Mutating a minibinder against Ephrin type-A receptor 2

The target is the fibronectin type-III domain of human Ephrin type-A receptor 2.

Target sequence: PPSAPHYLTAVGMGAKVELRWTPPQDSGGREDIVYSVTCEQCWPESGECGPCEASVRYSEPPHGLTRTSVTVSDLEPHMNYTFTVEARNGVSGLVTSRSFRTASV

Starting binder sequence: SNYFIIIQTDVTEDDLQERAQDAYDIILEFLAENPGFAGDITIEFFDENDEYVASIIFYMNADGTYSTEVSEGYELEIDGDTMTFRPKDAN

Modelled complex:
Amino acid sequence: PPSAPHYLTAVGMGAKVELRWTPPQDSGGREDIVYSVTCEQCWPESGECGPCEASVRYSEPPHGLTRTSVTVSDLEPHMNYTFTVEARNGVSGLVTSRSFRTASV
Amino acid sequence: SNYFIIIQTDVTEDDLQERAQDAYDIILEFLAENPGFAGDITIEFFDENDEYVASIIFYMNADGTYSTEVSEGYELEIDGDTMTFRPKDAN
Repeated sequence: PPSAPHYLTAVGMGAKVELRWTPPQDSGGREDIVYSVTCEQCWPESGECGPCEASVRYSEPPHGLTRTSVTVSDLEPHMNYTFTVEARNGVSGLVTSRSFRTASV
Repeated sequence: SNYFIIIQTDVTEDDLQERAQDAYDIILEFLAENPGFAGDITIEFFDENDEYVASIIFYMNADGTYSTEVSEGYELEIDGDTMTFRPKDAN
């Protein structure tokens, strides 16, 4: 399996954030790497966290990505978001690892 | 309120300057594409354990003037398109 994506950069303005990353340094020996992006949100007042609400939109489907960027929109103001990017290759399937990031709008 | 934020992750002491310049380049591109932007532009740096390292805030005015604030223990110098950002306590 590949190593984690590196250097996740989040560029946020308004209700949008652009996530960018670099490919894993160790591709797991393959060139067919794809990425998945997952989203968690935490409410600042209560500290509760959970999956991001269904209103959150992605510029392209957040799984099976072949590019190293994606834009996430329709984010709520004053909300803490955590995005995780996972890299995988086509060998037997799994897994990896997780690069952890926080965006707040 | 108007704001623009850049979050850099996996930052180390050895690559802090490079990552800071990368973020500054993003800011310069944003400002060129958004003339008259007024508001806060923030860069936050986090390390490989997702722990806070440092931050830089630009308080932008619509006329292109600005002031800056940096996290304690760091110093910032800007010369045109070059930004230098480093710990004060570098032995």

All structures and binding effects described here are computed predictions, not measurements.

Problem 1. What do the binder mutations T9->I, in strand 1, and I26->N, in helix 1, do together? Solution. They are expected to hurt, so the starting design remains the current lead. Binder position 9 loses its hydrogen bonds to the backbone of target L8, and position 26 leaves target V11. The binder shifts, and both new residues meet target Y7 instead, apparently a poor exchange.

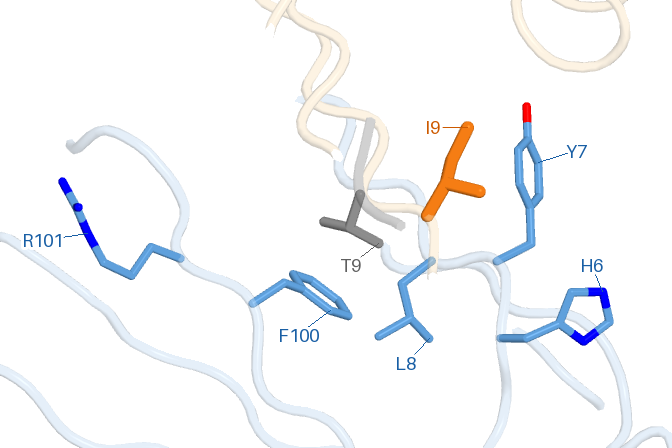
T9->I near target H6, Y7, L8 and F100, with the old side chain gray, the new one orange and target residues blue. In every panel, a dashed line is a polar contact in that particular model; the description keeps to bonds found in a majority of the models.

Problem 2. How does the binder respond to I5->K and I7->L, both in strand 1? Solution. The predicted effect is strongly negative. The original isoleucines pair backbone to backbone with target G12 and A10, whereas the variant has no reliable placement. A charged lysine may disturb that pairing, but it is not tested alone.

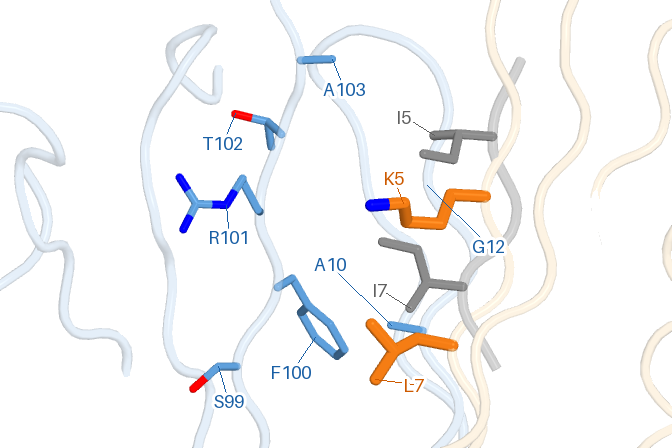
I5->K and I7->L with target A10, G12 and F100.

Problem 3. What follows from reversing a binder loop charge with D15->R? Solution. The mutation is predicted to be harmless but no help, and it is not kept. D15 only grazes target Y7, while the longer arginine lies against it and forms a hydrogen bond. Added contacts need not improve a design.

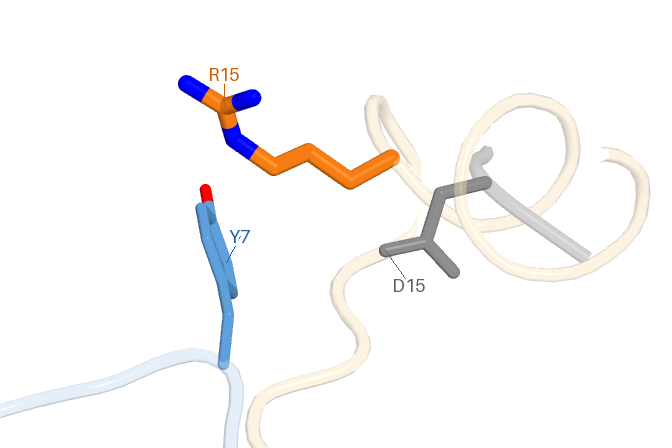
D15->R beside target Y7.

Problem 4. What does T9->I do alone? Solution. It is computed to be unfavorable. Again the hydrogen bonds to target L8 give way to contact with target Y7, and the binder shifts. Both side chains are branched, so the likely cause is the lost hydroxyl or the added bulk.

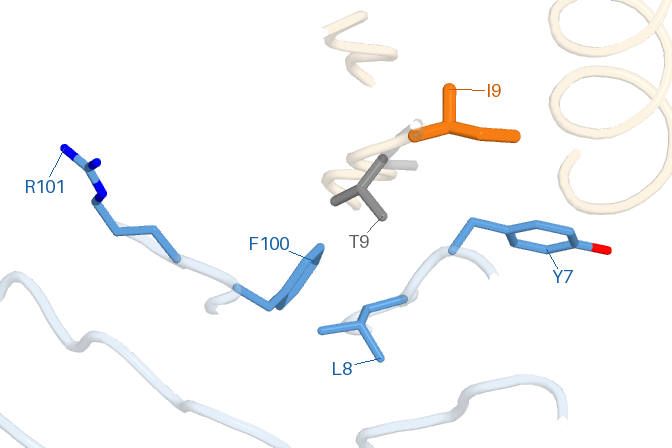
T9->I with target Y7, L8, F100 and R101.

Problem 5. How do F4->L in strand 1 and D10->K in the following loop fare? Solution. They are expected to hurt badly, and no dependable complex emerges. In the current lead, F4 rests on target V11 and M13, and D10 hydrogen-bonds to the backbone of target Y7. Either the smaller side chain or the reversed charge could be responsible.

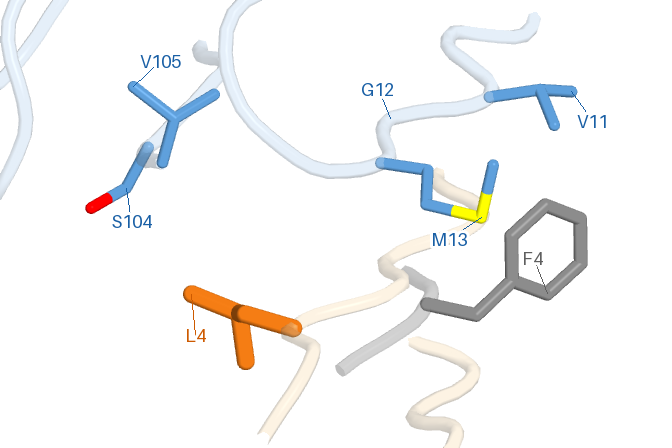
F4->L overlaid on the earlier pose, near target V11, G12 and M13.

Problem 6. What if F4->L comes with the loop mutation F37->Y? Solution. The predicted effect is positive, and this design becomes the current lead. L4 only brushes target V11 and M13, where F4 packs closely, and position 37 makes no lasting contact in either form. Binder Q8 gains packing against target T9, but the contacts do not clearly explain the benefit. The tolerance of leucine points suspicion at D10->K in design 5.

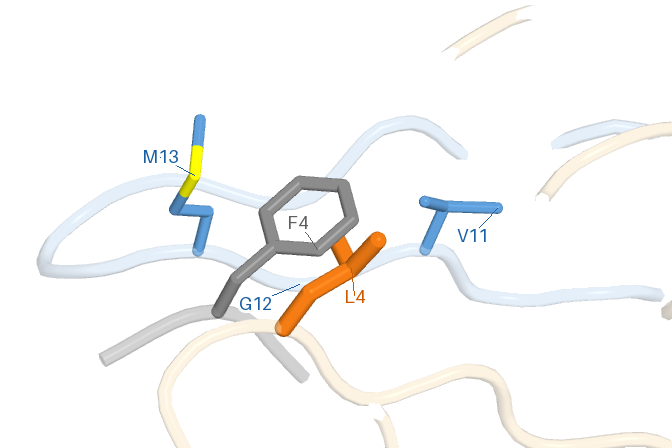
F4->L facing target V11, G12 and M13.

Problem 7. What does shortening a strand 1 side chain with I7->V do? Solution. It is computed to be neutral, and I7 stays. Valine retains the hydrogen bond to target A10, which is made by the backbone.

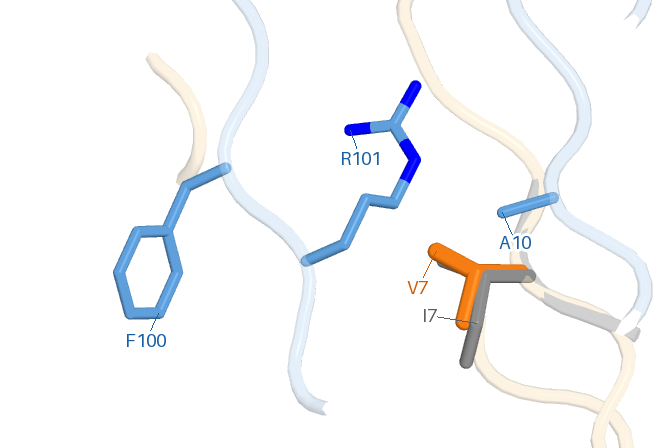
I7->V near target A10, F100 and R101.

Problem 8. How do E18->D and R19->I in helix 1 affect the design? Solution. The predicted effect is negligible, and neither is kept. Position 18 has no stable target contact, and isoleucine leans on target Y7 as arginine does. That contact may depend more on an aliphatic chain than on charge.

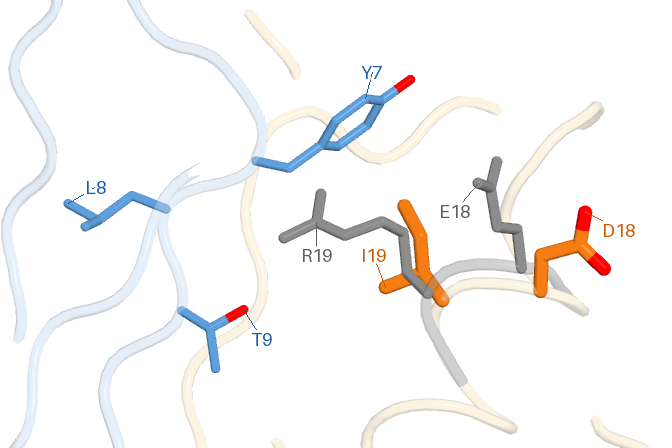
E18->D and R19->I with target Y7, L8 and T9.

Problem 9. What happens with T9->L and I26->D? Solution. The pair is predicted to be very harmful, leaving the binder's position uncertain. T9 normally hydrogen-bonds to target L8, and I26 covers target V11 and R20. Removing the hydroxyl and putting a charge beside valine are both plausible costs.

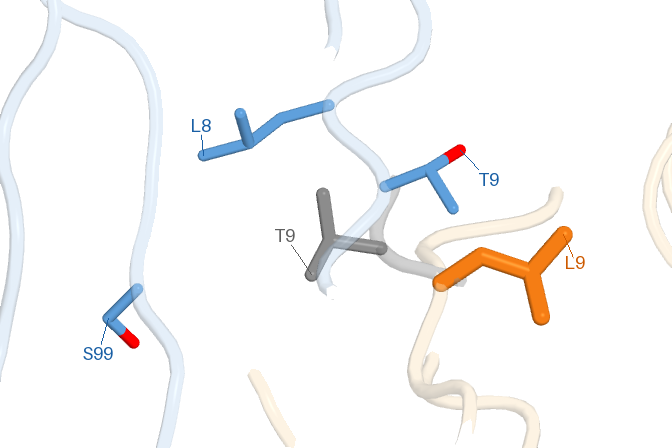
T9->L overlaid on the earlier pose, near target L8, T9 and S99.

Problem 10. What do I5->M and T9->S in strand 1 bring? Solution. They are expected to help, and both enter the current lead. M5 keeps the backbone bond to target G12 while its packing moves from G12 to target F100, an aromatic partner suited to flexible methionine. S9 keeps the backbone pairing with target L8 and now nestles against it, and binder D15 settles on target Y7. The credit cannot be divided between the mutations.

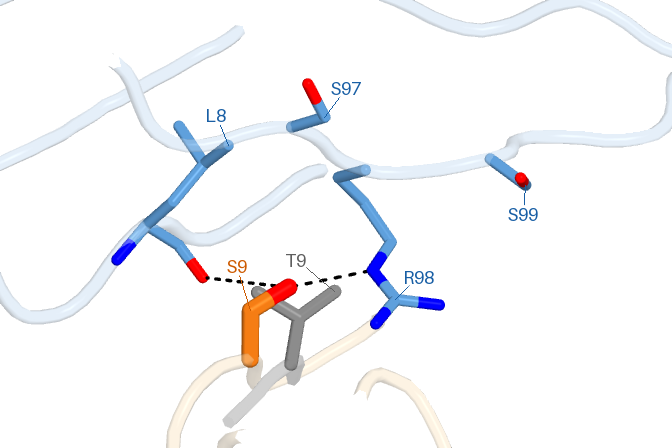
T9->S among target L8, S97, R98 and S99.

Problem 11. How do Q8->L in strand 1 and the loop mutation D15->W fare? Solution. They are computed to be highly unfavorable, with no trustworthy bound arrangement. Leucine cannot reproduce a side-chain hydrogen bond from Q8 to target T9, and tryptophan may be too large where D15 meets target Y7.

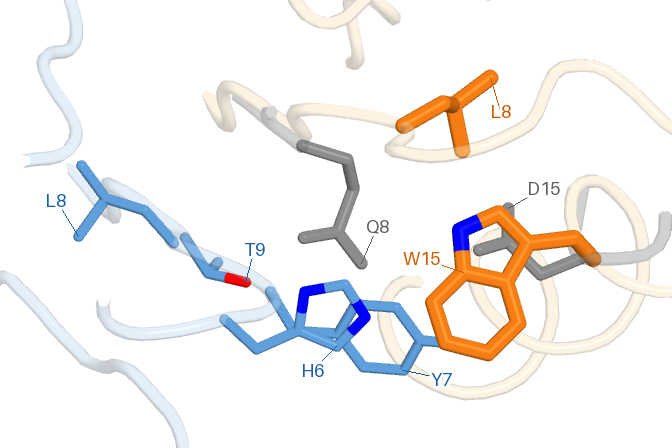
Q8->L and D15->W overlaid on the earlier pose, near target H6, Y7, L8 and T9.

Problem 12. What comes of combining I6->L and I7->P in strand 1 with D10->R? Solution. The predicted effect is severely negative, and the binder cannot be placed reliably. In the current lead, I6 touches target V11, I7 pairs with target A10, and D10 hydrogen-bonds to target T96. Proline lacks the amide hydrogen used in strand pairing, making it a natural suspect, though the other mutations may contribute.

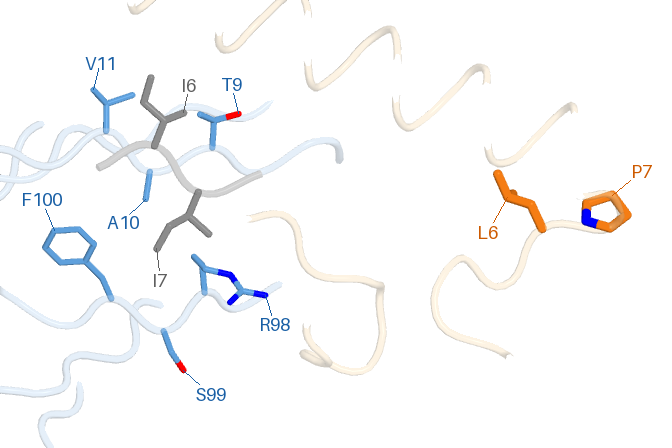
I6->L and I7->P overlaid on the earlier pose, near target A10, V11, R98 and F100.

Problem 13. What does R19->F do in helix 1? Solution. It is expected to hurt greatly. The ring contacts target H6 instead of Y7, and binder D15 also loses its packing on Y7. Since isoleucine is tolerated here, the ring's shape seems a likelier cause than the lost charge.

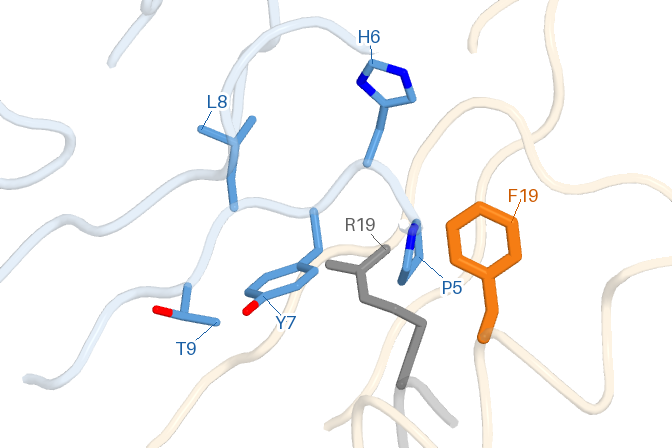
R19->F near target P5, H6 and Y7.

Problem 14. How do the loop mutations Y3->K and D15->F play out? Solution. Together they are predicted to be very harmful. Position 3 moves from target A103 to M13, while F15 still meets target Y7. The binder shifts, breaking the hydrogen bonds from M5 to target G12 and from Q8 to target T9. This loosening of strand 1 probably explains the result.

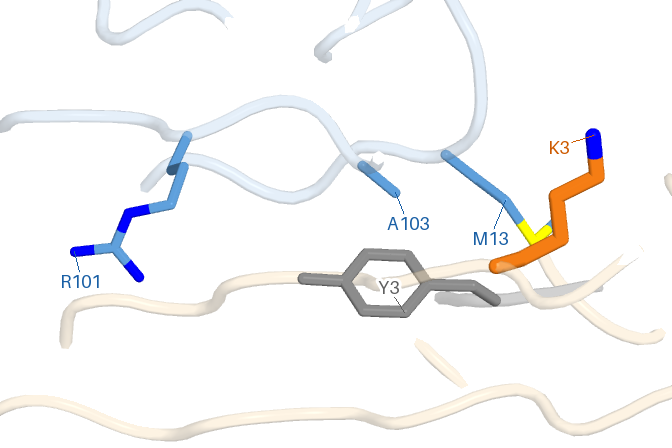
Y3->K with target M13, R101 and A103.

Problem 15. What is the effect of E77->D in strand 5? Solution. It is computed to be neutral and is not carried forward. Both residues are acidic, and neither holds a contact with the target.

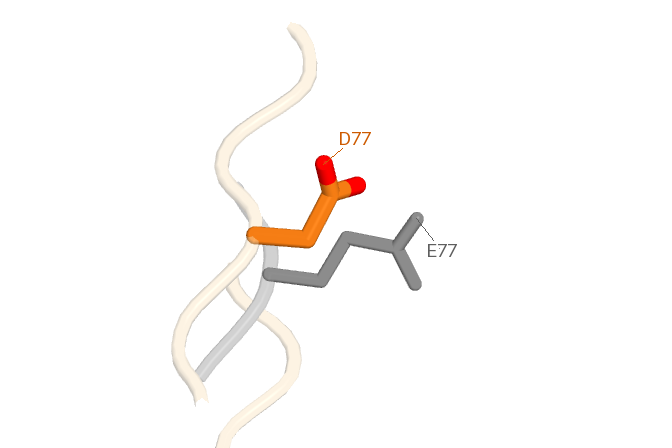
E77->D, with no target residue close enough to draw.

Problem 16. What happens with I7->L, A23->L in helix 1 and V53->L in strand 3? Solution. The trio is predicted to be helpful and joins the current lead. L7 keeps the bond to target A10 and the packing on target F100, but not on R98. L23 newly skims target T9, and position 53 remains without a stable contact. Binder Q8 and D10 gain contacts with target Y7, perhaps outweighing lost packing at target L8, T9 and V11. No single mutation can be credited.

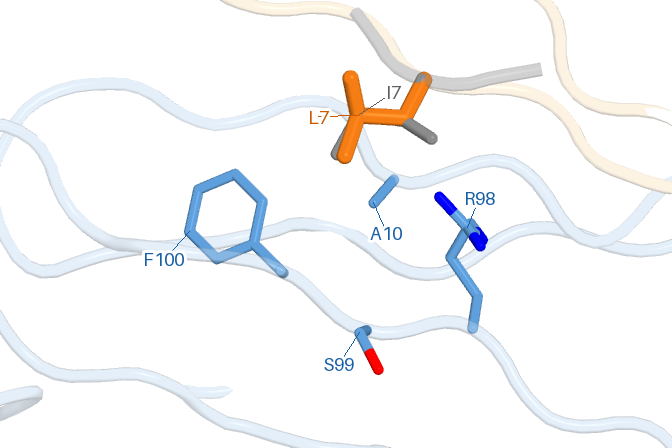
I7->L with target A10, R98, S99 and F100.

Problem 17. How does the binder take L4->H with R19->M and F30->M in helix 1? Solution. The predicted effect is strongly negative, and no convincing complex forms. L4 lies near target V11 and M13, R19 rests on target Y7, and F30 on target M13. A polar histidine and the loss of the F30 ring may suit the nonpolar patch at M13 poorly.

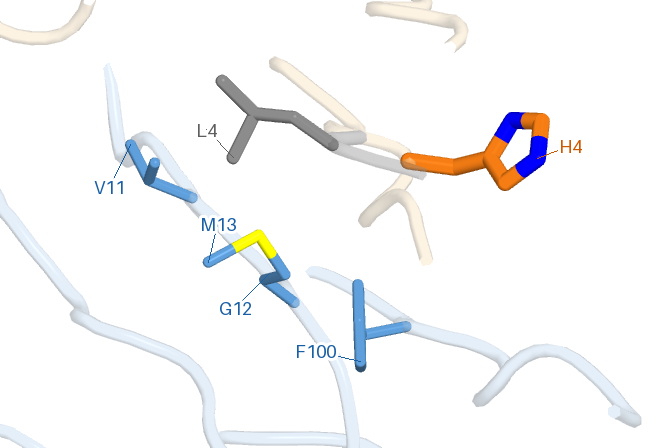
L4->H overlaid on the earlier pose, near target V11, G12, M13 and F100.

Problem 18. What do L7->W, F30->M and the strand 2 mutation F46->R do? Solution. They are computed to be unfavorable. W7 stays paired with target A10 but trades packing on target F100 for A10 and T102, and M30 loses hold of target M13. A new hydrogen bond from R46 to the backbone of target R101 apparently does not compensate.

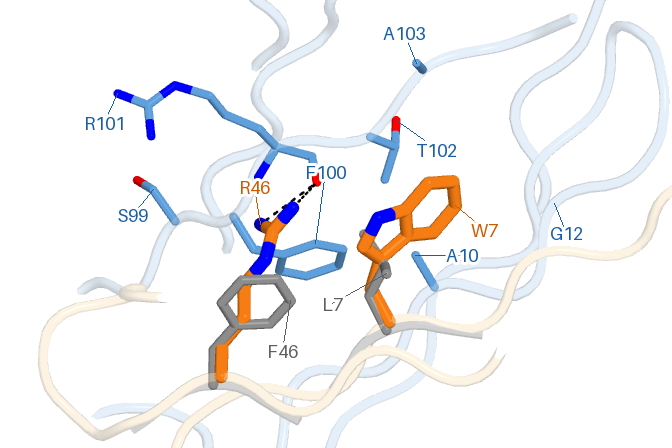
L7->W and F46->R with target A10, F100, R101 and T102.

Problem 19. What does the loop mutation Y3->S do? Solution. It is expected to help and is kept. Both residues only graze target G12 and M13, so the benefit may be indirect. Binder L7, Q8 and I26 gain packing on target R98, T9 and V11, respectively, suggesting that the smaller residue lets the binder settle more closely.

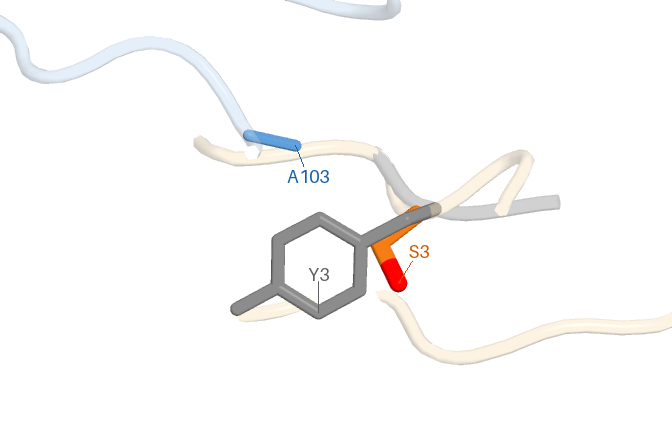
Y3->S near target A103.

Design 19 is the best overall and is predicted to be far more favorable than the start. It carries Y3->S, F4->L, I5->M, I7->L, T9->S, A23->L, F37->Y and V53->L.

Final binder sequence: SNSLMILQSDVTEDDLQERAQDLYDIILEFLAENPGYAGDITIEFFDENDEYLASIIFYMNADGTYSTEVSEGYELEIDGDTMTFRPKDAN

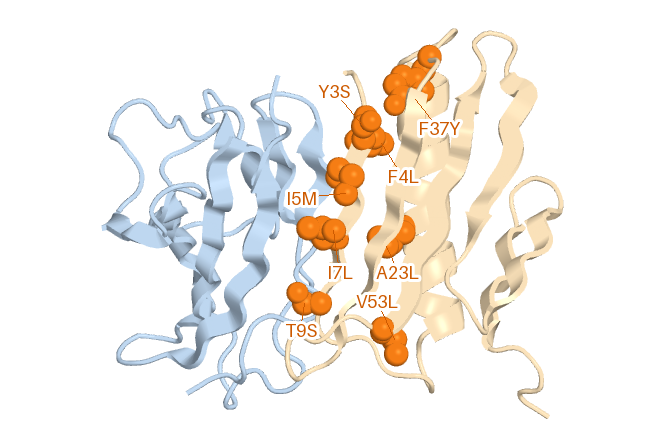
The final complex, with the target pale blue, the binder pale orange and side chains that differ from the start as orange spheres.

The predictions favor a binder strand whose positions 5, 7 and 9 pair with the backbone of target G12, A10 and L8. They favor methionine at 5 and a medium aliphatic residue at 7, both near target F100, glutamine at 8 for target T9, and a small hydroxyl-bearing residue at 9. Nonpolar binder I6, I26 and F30 cover target V11 and M13, while binder D10, D15 and R19 surround target Y7. In the final model, binder F46 lies against target R98 and binder D50 forms a salt bridge with it. Serine is preferred to tyrosine at binder position 3.

The clearest things to avoid in the binder are isoleucine at 9 and phenylalanine at 19, each predicted to hurt alone. On the weaker evidence of combined mutations, the predictions also disfavor lysine at 3 or 5, histidine at 4, proline or tryptophan at 7, leucine at 8 or 9, positive charge at 10, aromatic rings at 15, polar residues at 26 and methionine at 30.